User: A lysine beside a proline marks the site this antibody Fv faces on a bacterial DUF2442 domain-containing protein.

The target: MIWITEAEYIREYKIRLVFNTGAEGIADLEDVLKNDKREIFRLTAKPGNFTKFRVEADTLVWDTGLDLAPEFLFDCVKLGEMVRG

The starting design: VH: DVQLQESGPSLVKPSQTLSLTCSVTGDDFEYSAYSWIRKFPGNRLEYMGYVLNEETKFYNPSLKSRISITRDTSKNQYYLDLNSVTTEDTATYYCANSALAYWGQGTLVTVSA VL: DIVLTQSPATLSVTPGNSVSLSCRASQSIRSYLHWYQQKSHESPRLLIKAATTLESGIPSRFSGSGSGTDFTLSINSVETEDFGMYFCQQDYDELDTFGGGTKLEIK

Modelled complex:
């Protein structure tokens, strides 16, 4: 079972994530937010809203109410460059 | 096409609650967010807030203690309640979708004793 | 709050001439800047979204440019139907804000 232990805003739509597995990387969520037509994604994509997230119940949650599953975010990190944070 | 129409009183007394309804057609109402905007005499526009659902709402901080925006999906309507109005709340009130691409015709509300 | 400052407040132009309207943001809003026209007794009409994208149904004589803090709406060869108020609006921040408007009037 994968869960998030840390999340840090980097820039634009990029968040550094650390998982309980010890994996760490940057998730770029721009396409995720742009490709979903549901209004909560558009609201969360507003830059002033995008930075308002937290780790809650081991998931990533925004003030808009959007939450993203740790397993999904783990896959986002694997698609990005694997570099030390 | 998305159509929005405001309805409600045109005259409200100071200290009362201003209550407006927006009726929406041609939209996927359940999954859309809707806004209220007002235009004061002198052409100043003010964003009042939006509602998506019970857990996802935003209110302009300048109105926070006085404003409530709610919705009824079964009627394709959403509502504005603005408490404790003064003459400074006299404005034309617009409903719009949250992206502000589709607007109602606007309704003038005058707050006067 | 992000303040949008529009200039000039009033712009007088002879039909057929071209004009540019300015909107300046108090901080970078990237391209989250939109332009509206409002004629007397009408609702605002979206012209340009995301600084540069012309909305469907809007004449091609309208165009938008800029990013960051400085934005421009241009009207090439102004027509008599173009006179009215023009507003910029940002949706970068949680709170949307509008500029004070530019009145475009006949010279």
């Amino acid at each position: 079972m994968i869960w998030i232990t840390e999340a840090e805003y980097i820039r634009e739509y990029k968040i550094r994530l650390v998982f309980n597995t010890g994996a760490e990387g940057i998730a770029d969520l721009e396409d995720v937010l742009k490709n979903d037509k549901r209004e909560i994604f558009r609201l969360t994509a507003k830059p002033g809203n995008f930075t308002k997230f937290r780790v809650e119940a081991d998931t990533l949650v925004w003030d808009t109410g959007l939450d993203l599953a740790p397993e999904f975010l783990f896959d986002c990190v694997k698609l990005g460059e694997m570099v030390r944070g | 096409d998305v159509q929005l129409q405001e309805s409600g009183p045109s005259l409200v007394k100071p200290s009362q609650t201003l209550s407006l309804t927006c009726s929406v057609t041609g939209d996927d109402f359940e999954y859309s967010a809707y806004s209220w905007i007002r235009k004061f005499p002198g052409n100043r526009l003010e964003y009042m807030g939006y509602v998506l659902n019970e857990e996802t709402k935003f209110y302009n901080p300048s109105l926070k203690s006085r404003i409530s925006i709610t919705r009824d999906t079964s009627k394709n309507q959403y509502y504005l309640d603005l408490n404790s109005v003064t003459t400074e709340d006299t404005a034309t009130y617009y409903c719009a979708n949250s992206a502000l691409a589709y607007w109602g015709q606007g309704t003038l509300v005058t707050v006067s004793a | 709050d992000i303040v949008l400052t529009q200039s000039p407040a009033t712009l007088s132009v002879t039909p057929g001439n071209s004009v540019s309207l300015s909107c300046r943001a108090s901080q970078s809003i990237r391209s989250y800047l939109h332009w509206y026209q409002q004629k007397s007794h009408e609702s605002p009409r979206l012209l340009i979204k995301a600084a540069t994208t012309l909305e469907s149904g809007i004449p091609s004589r309208f165009s938008g440019s800029g990013s960051g803090t400085d934005f421009t709406l241009s009207i090439n060869s102004v027509e008599t139907e173009d006179f009215g108020m023009y507003f910029c609006q940002q949706d970068y921040d949680e709170l949307d804000t509008f500029g004070g408007g530019t009145k475009l009037e006949i010279k």

How do they meet?

Model: All structures and binding effects here are computed, with nothing measured. Binder residues carry H: or L: for the heavy or light chain, target residues have no prefix, and numbering is sequential along each chain. The light chain surrounds that lysine, K46, and reaches Y13, P47, G48 and K52. The heavy chain meets E39, I40, R42, L43 and T64. Each mutant is built on the incumbent, the best design so far, and compared with it.

User: Would you expect H:Y50R, H:T56Y, L:R30I and L:D93W to help engagement?

Model: No, they are predicted to hinder it greatly. In the incumbent, H:Y50 rests against L43, H:T56 hydrogen-bonds to the T64 backbone, L:R30 lies against P47, and L:D93 grazes K46 and G48. The mutant has no reliable pose, so no single substitution can be blamed.

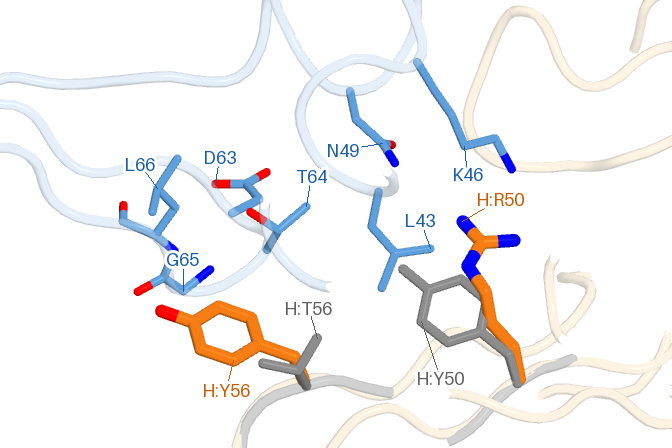
H:T56Y and H:Y50R are overlaid on the incumbent's pose near L43 and T64, with old side chains gray, new ones orange and target residues blue. Dashes in these pictures mark polar contacts in a single prediction; the discussion ignores those that don't recur across predictions.

User: Is H:T56N with L:D91N an upgrade?

Model: No, a large predicted downgrade. It replaces the CDR-H2 threonine bonded to T64 and neutralises a CDR-L3 aspartate near R42 and K46. Losing negative charge beside those basic residues may hurt, though the new contacts are uncertain.

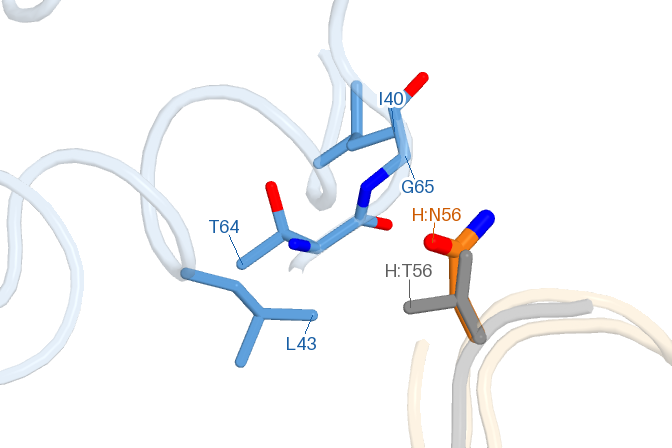
H:T56N is overlaid on the incumbent's pose beside T64 and G65.

User: How does L:D91N with L:E94I fare against the incumbent?

Model: Far worse, by prediction. In CDR-L3, L:E94 forms a salt bridge with K52, which isoleucine cannot do. No dependable pose emerges, but removing both acids plausibly weakens attraction to this basic patch.

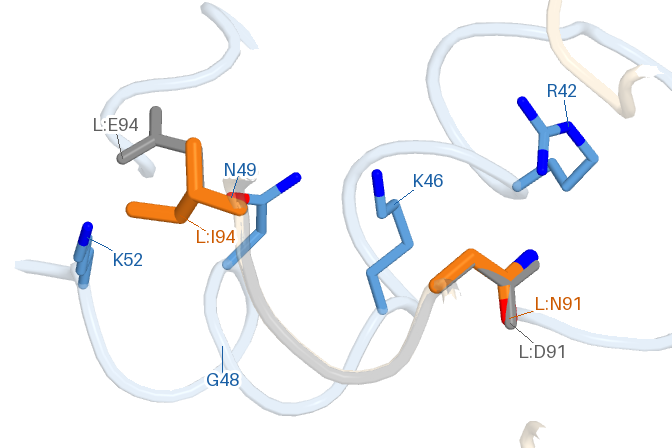
L:E94I and L:D91N are overlaid on the incumbent's pose near R42, K46 and K52.

User: Does L:R30Y with L:Y92W favour binding or disfavour it?

Model: It disfavours predicted binding. Both original side chains, from CDR-L1 and CDR-L3, lie against P47. Aromatic rings often suit proline, yet this mutant cannot be placed with confidence, and the contacts leave the loss unexplained.

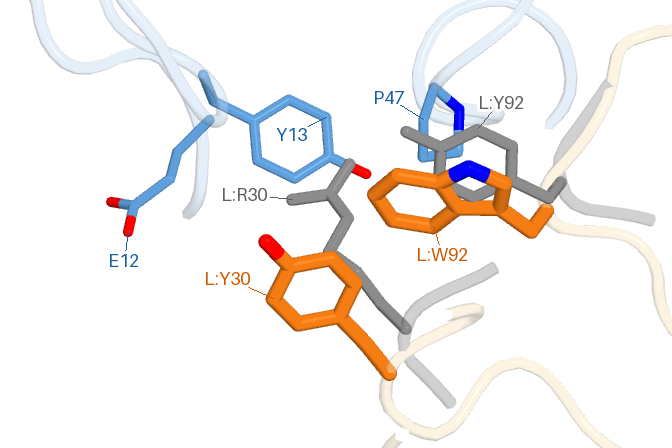
L:Y92W and L:R30Y appear with E12, Y13 and P47.

User: What verdict would you give H:S98Y with L:E94L?

Model: Unfavourable; modelled binding drops sharply. In CDR-H3, H:S98 hydrogen-bonds to E39 and R42. Tyrosine may be too large there, while leucine forfeits the K52 salt bridge. Without a trustworthy pose, either could be responsible.

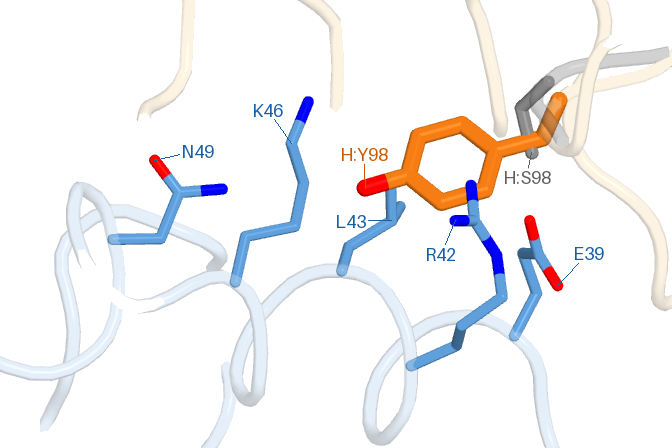
H:S98Y is overlaid on the incumbent's pose near E39, R42 and L43.

User: Should H:Y50V, H:A99Y, L:D93V and L:E94Y go into affinity maturation?

Model: No; they severely undermine predicted binding. The ring against L43 goes, the alanine against R42 becomes bulky, and CDR-L3 loses acids near K46 and K52. The mutant's placement is unresolved, and these effects cannot be separated.

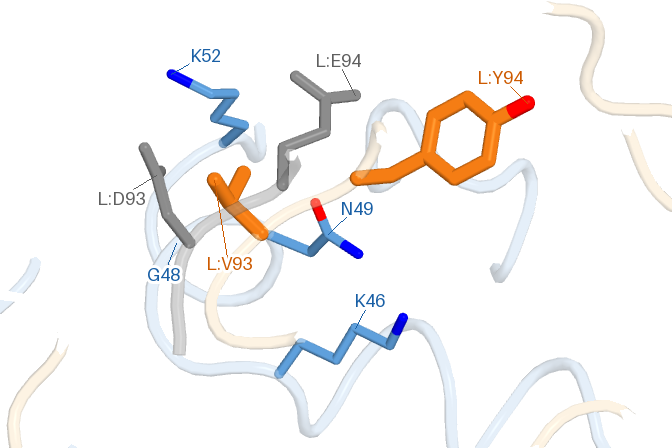
L:E94Y and L:D93V appear with K46, G48, N49 and K52.

User: Would you expect H:A33E with H:S98D to help?

Model: No, computed engagement suffers badly. H:A33, in CDR-H1, touches E39, and H:S98 hydrogen-bonds to it. Although R42 is close, adding carboxylates around a glutamate probably brings repulsion. There is no firm pose to confirm that.

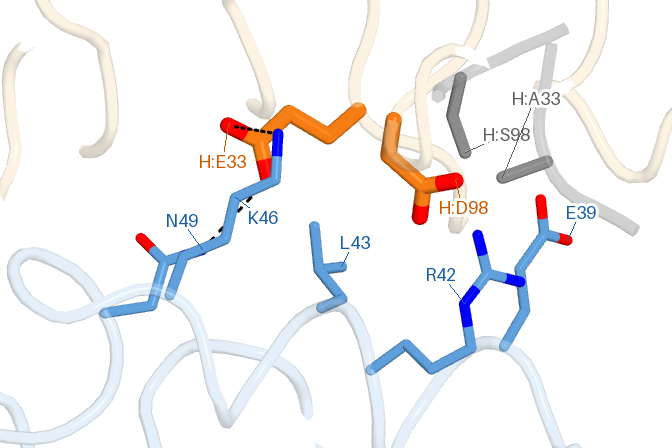
H:S98D and H:A33E appear with E39, R42 and L43.

User: Is H:T56M alone an upgrade?

Model: No, a steep downgrade in the prediction. Threonine both touches T64 and hydrogen-bonds to its backbone. Methionine is longer and has no hydroxyl, and the mutant finds no convincing pose, suggesting that a short hydrogen-bonding side chain suits this spot.

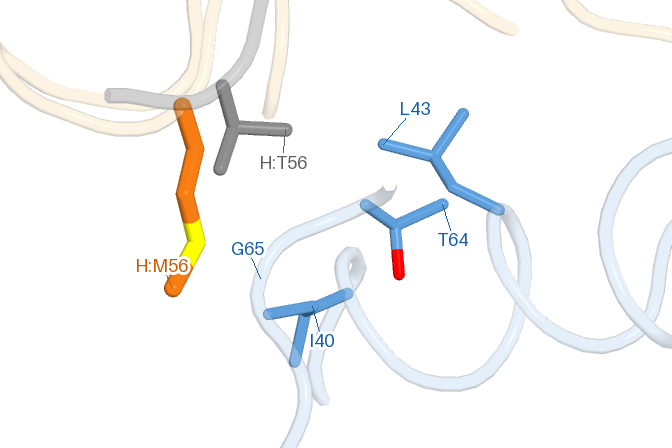
H:T56M appears with I40, L43, T64 and G65.

User: Briefly, how does H:A33H fare?

Model: It is predicted to fare far worse. Alanine's methyl group sits directly against E39, so there may be no room for a histidine ring. The new geometry is uncertain, but crowding would also fit the earlier glutamate mutant.

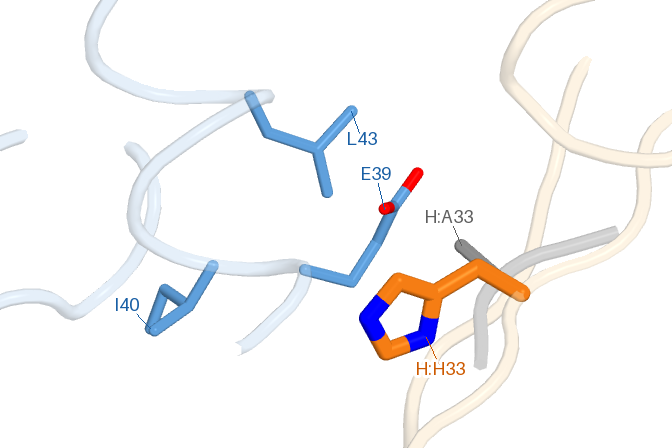
H:A33H is overlaid on the incumbent's pose near E39, I40 and L43.

User: Do H:L52M, H:S98Y, L:Y92I and L:E94Q favour binding?

Model: They strongly disfavour it in the model. They alter the leucine against I40 and L43, the serine bonded to E39 and R42, the ring on P47 and the acid paired with K52. With no reliable pose, the cause stays open.

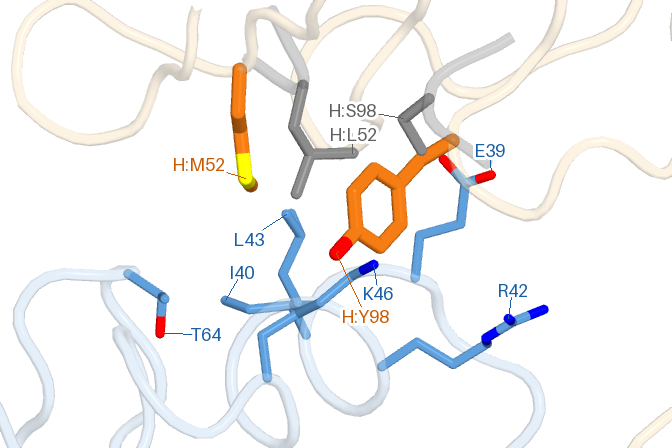
H:S98Y and H:L52M appear with E39, I40, R42 and L43.

User: What is the verdict on L:Y92N?

Model: Unfavourable; predicted binding falls a long way, and the starting design remains the incumbent. L:Y92 lies against P47 while its backbone hydrogen-bonds to that of G48. Asparagine could in principle keep that bond, yet no settled pose results, so the ring probably helps seat the loop.

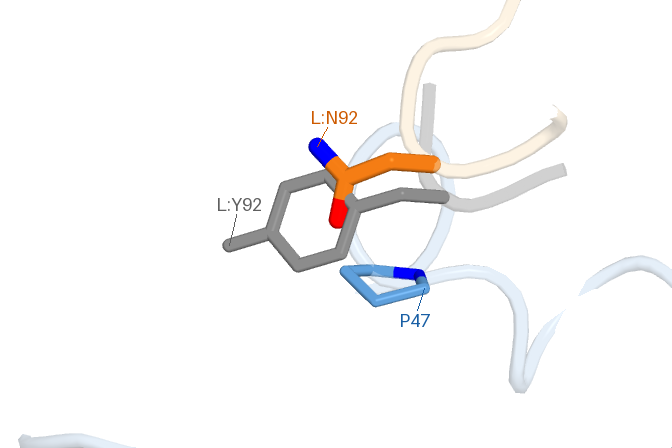
L:Y92N appears beside P47.

User: Should H:Y31E with L:E94S go into affinity maturation?

Model: Yes; the pair greatly boosts predicted binding, and this mutant becomes the incumbent. L:S94 keeps the backbone hydrogen bond to K46 and trades the K52 salt bridge for hydrogen bonds to N49, K52 and the G48 backbone. A short hydroxyl seems to fit this polar corner well. In CDR-H1, H:Y31 only skims E39, and its replacement only skims R38 and E39. The contacts point toward the serine, but neither substitution is tested alone.

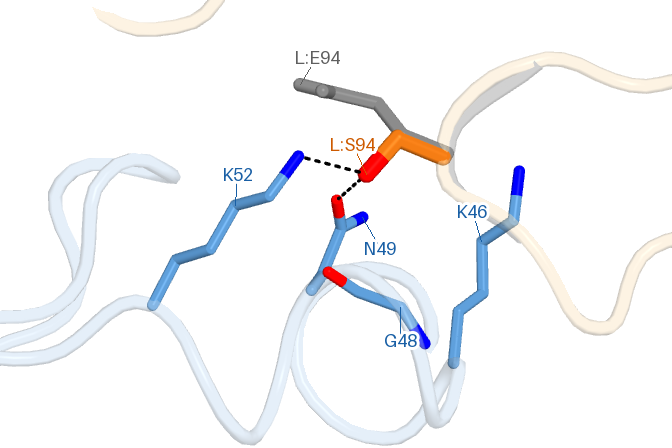
L:E94S appears with K46, G48, N49 and K52.

User: Would you expect L:S94Y to help engagement?

Model: No, it is expected to hinder it severely. Serine's hydrogen bonds disappear, and tyrosine merely brushes K46, G48, N49 and K52. Its hydroxyl presumably sits too far from the backbone to do the same job. Serine stays.

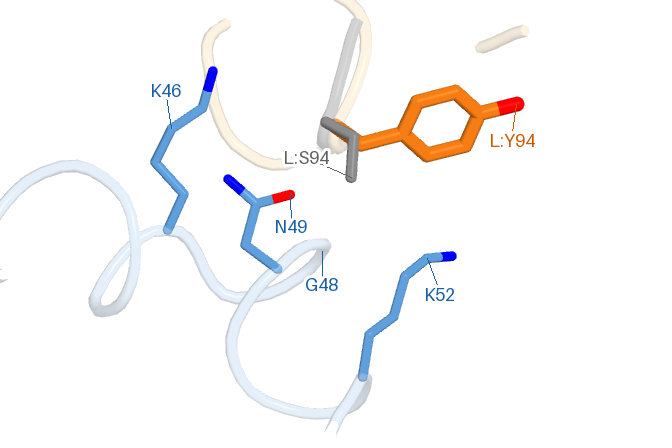
L:S94Y appears with K46, G48, N49 and K52.

User: Are H:T56N, H:A99P, L:D91L and L:Y92R an upgrade?

Model: No, a major predicted downgrade. H:A99 and L:D91 make only glancing contact in this incumbent, whereas H:T56 bonds to T64 and L:Y92 covers P47. The mutant has no dependable pose, but the earlier single substitutions make the lost hydroxyl and ring plausible causes.

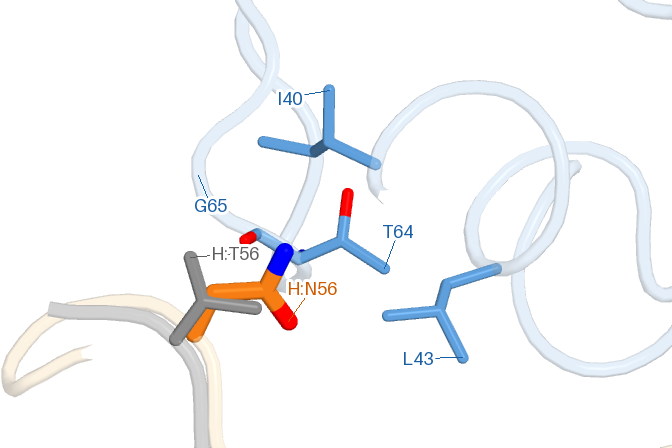
H:T56N is overlaid on the incumbent's pose near L43, T64 and G65.

User: How does L:R30G fare against the incumbent?

Model: It fares better in the prediction and is carried forward. Arginine's contact with P47 goes, and glycine makes no lasting contact itself. Instead, L:Y92 and L:D93 settle against G48, and the L:S94 backbone bonds to N49. Meanwhile H:L52 loses its packing with L43, H:T56 its packing with T64, and H:S98 its backbone bond to R42. Removing the long side chain may let CDR-L3 sit closer, at some cost to the heavy chain.

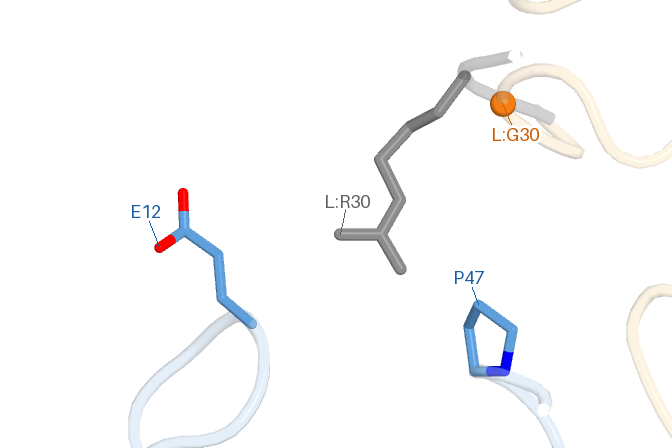
L:R30G appears with E12 and P47.

User: Do H:T56S, L:S31D, L:Y32W and L:D96Y favour binding or disfavour it?

Model: They favour predicted binding, giving a new incumbent. L:W32 covers K46 as well as P47, which the tyrosine already touched. L:Y96 lies against K46, which the aspartate by now only grazes. L:D91 gains a salt bridge and a backbone hydrogen bond to K46, so the rings appear to flank the lysine's hydrocarbon stem while an acid meets its charge. H:S56 keeps the T64 backbone bond, position L:31 makes no steady contact before or after, and H:S98 loses its hydrogen bond to R42. The credit belongs to the group.

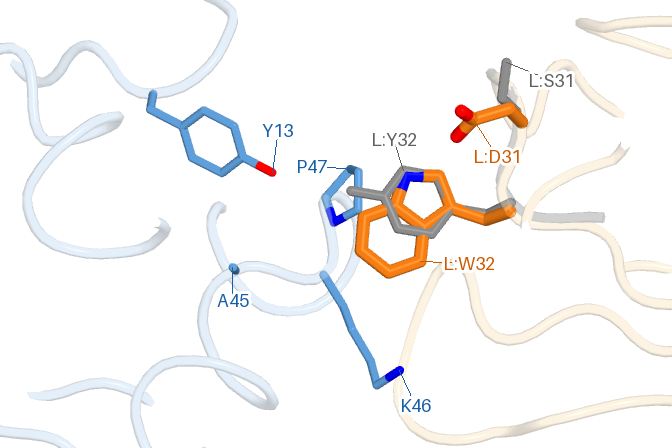
L:Y32W and L:S31D appear with Y13, A45, K46 and P47.

User: Which design is best overall?

Model: The one carrying H:Y31E, H:T56S, L:R30G, L:S31D, L:Y32W, L:E94S and L:D96Y. It is predicted to bind far better than the start, with a confidently modelled interface.

Its sequence: VH: DVQLQESGPSLVKPSQTLSLTCSVTGDDFEESAYSWIRKFPGNRLEYMGYVLNEESKFYNPSLKSRISITRDTSKNQYYLDLNSVTTEDTATYYCANSALAYWGQGTLVTVSA VL: DIVLTQSPATLSVTPGNSVSLSCRASQSIGDWLHWYQQKSHESPRLLIKAATTLESGIPSRFSGSGSGTDFTLSINSVETEDFGMYFCQQDYDSLYTFGGGTKLEIK

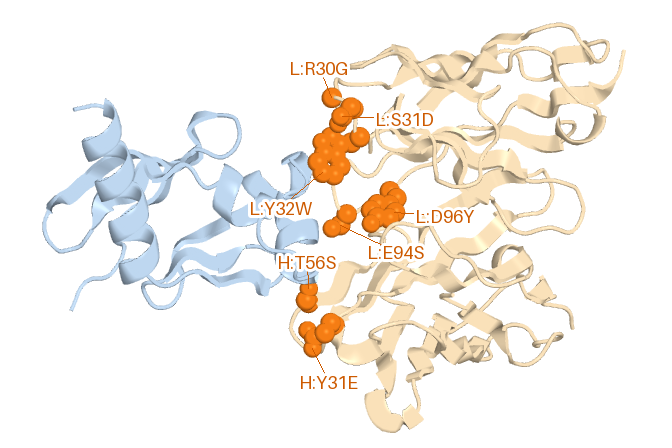
The final complex shows the target in pale blue, the binder in pale orange and side chains that differ from the start as orange spheres.

User: What does this target want from a binder?

Model: The predictions favour a light chain fitted closely around K46 through N49. That means aromatics at L:32 and L:96 against K46, an acid at L:91 for its charge, and tyrosine at L:92 over P47 and G48. They also favour serine at L:94 bonding to N49 and glycine at L:30, while L:D93 pairs with K52. Support for L:32, L:91, L:93 and L:96 comes only from contacts and combined substitutions.

On the heavy chain, they favour alanine at H:33 and serine at H:98 against E39, a small hydroxyl at H:56 for the T64 backbone, and hydrophobic side chains at H:50 and H:52 for L43 and I40. They argue against bulk at H:33, H:56 or L:94 and against giving up the L:92 tyrosine. Less certainly, they also discourage a large ring at H:98 and acids pressed directly against E39.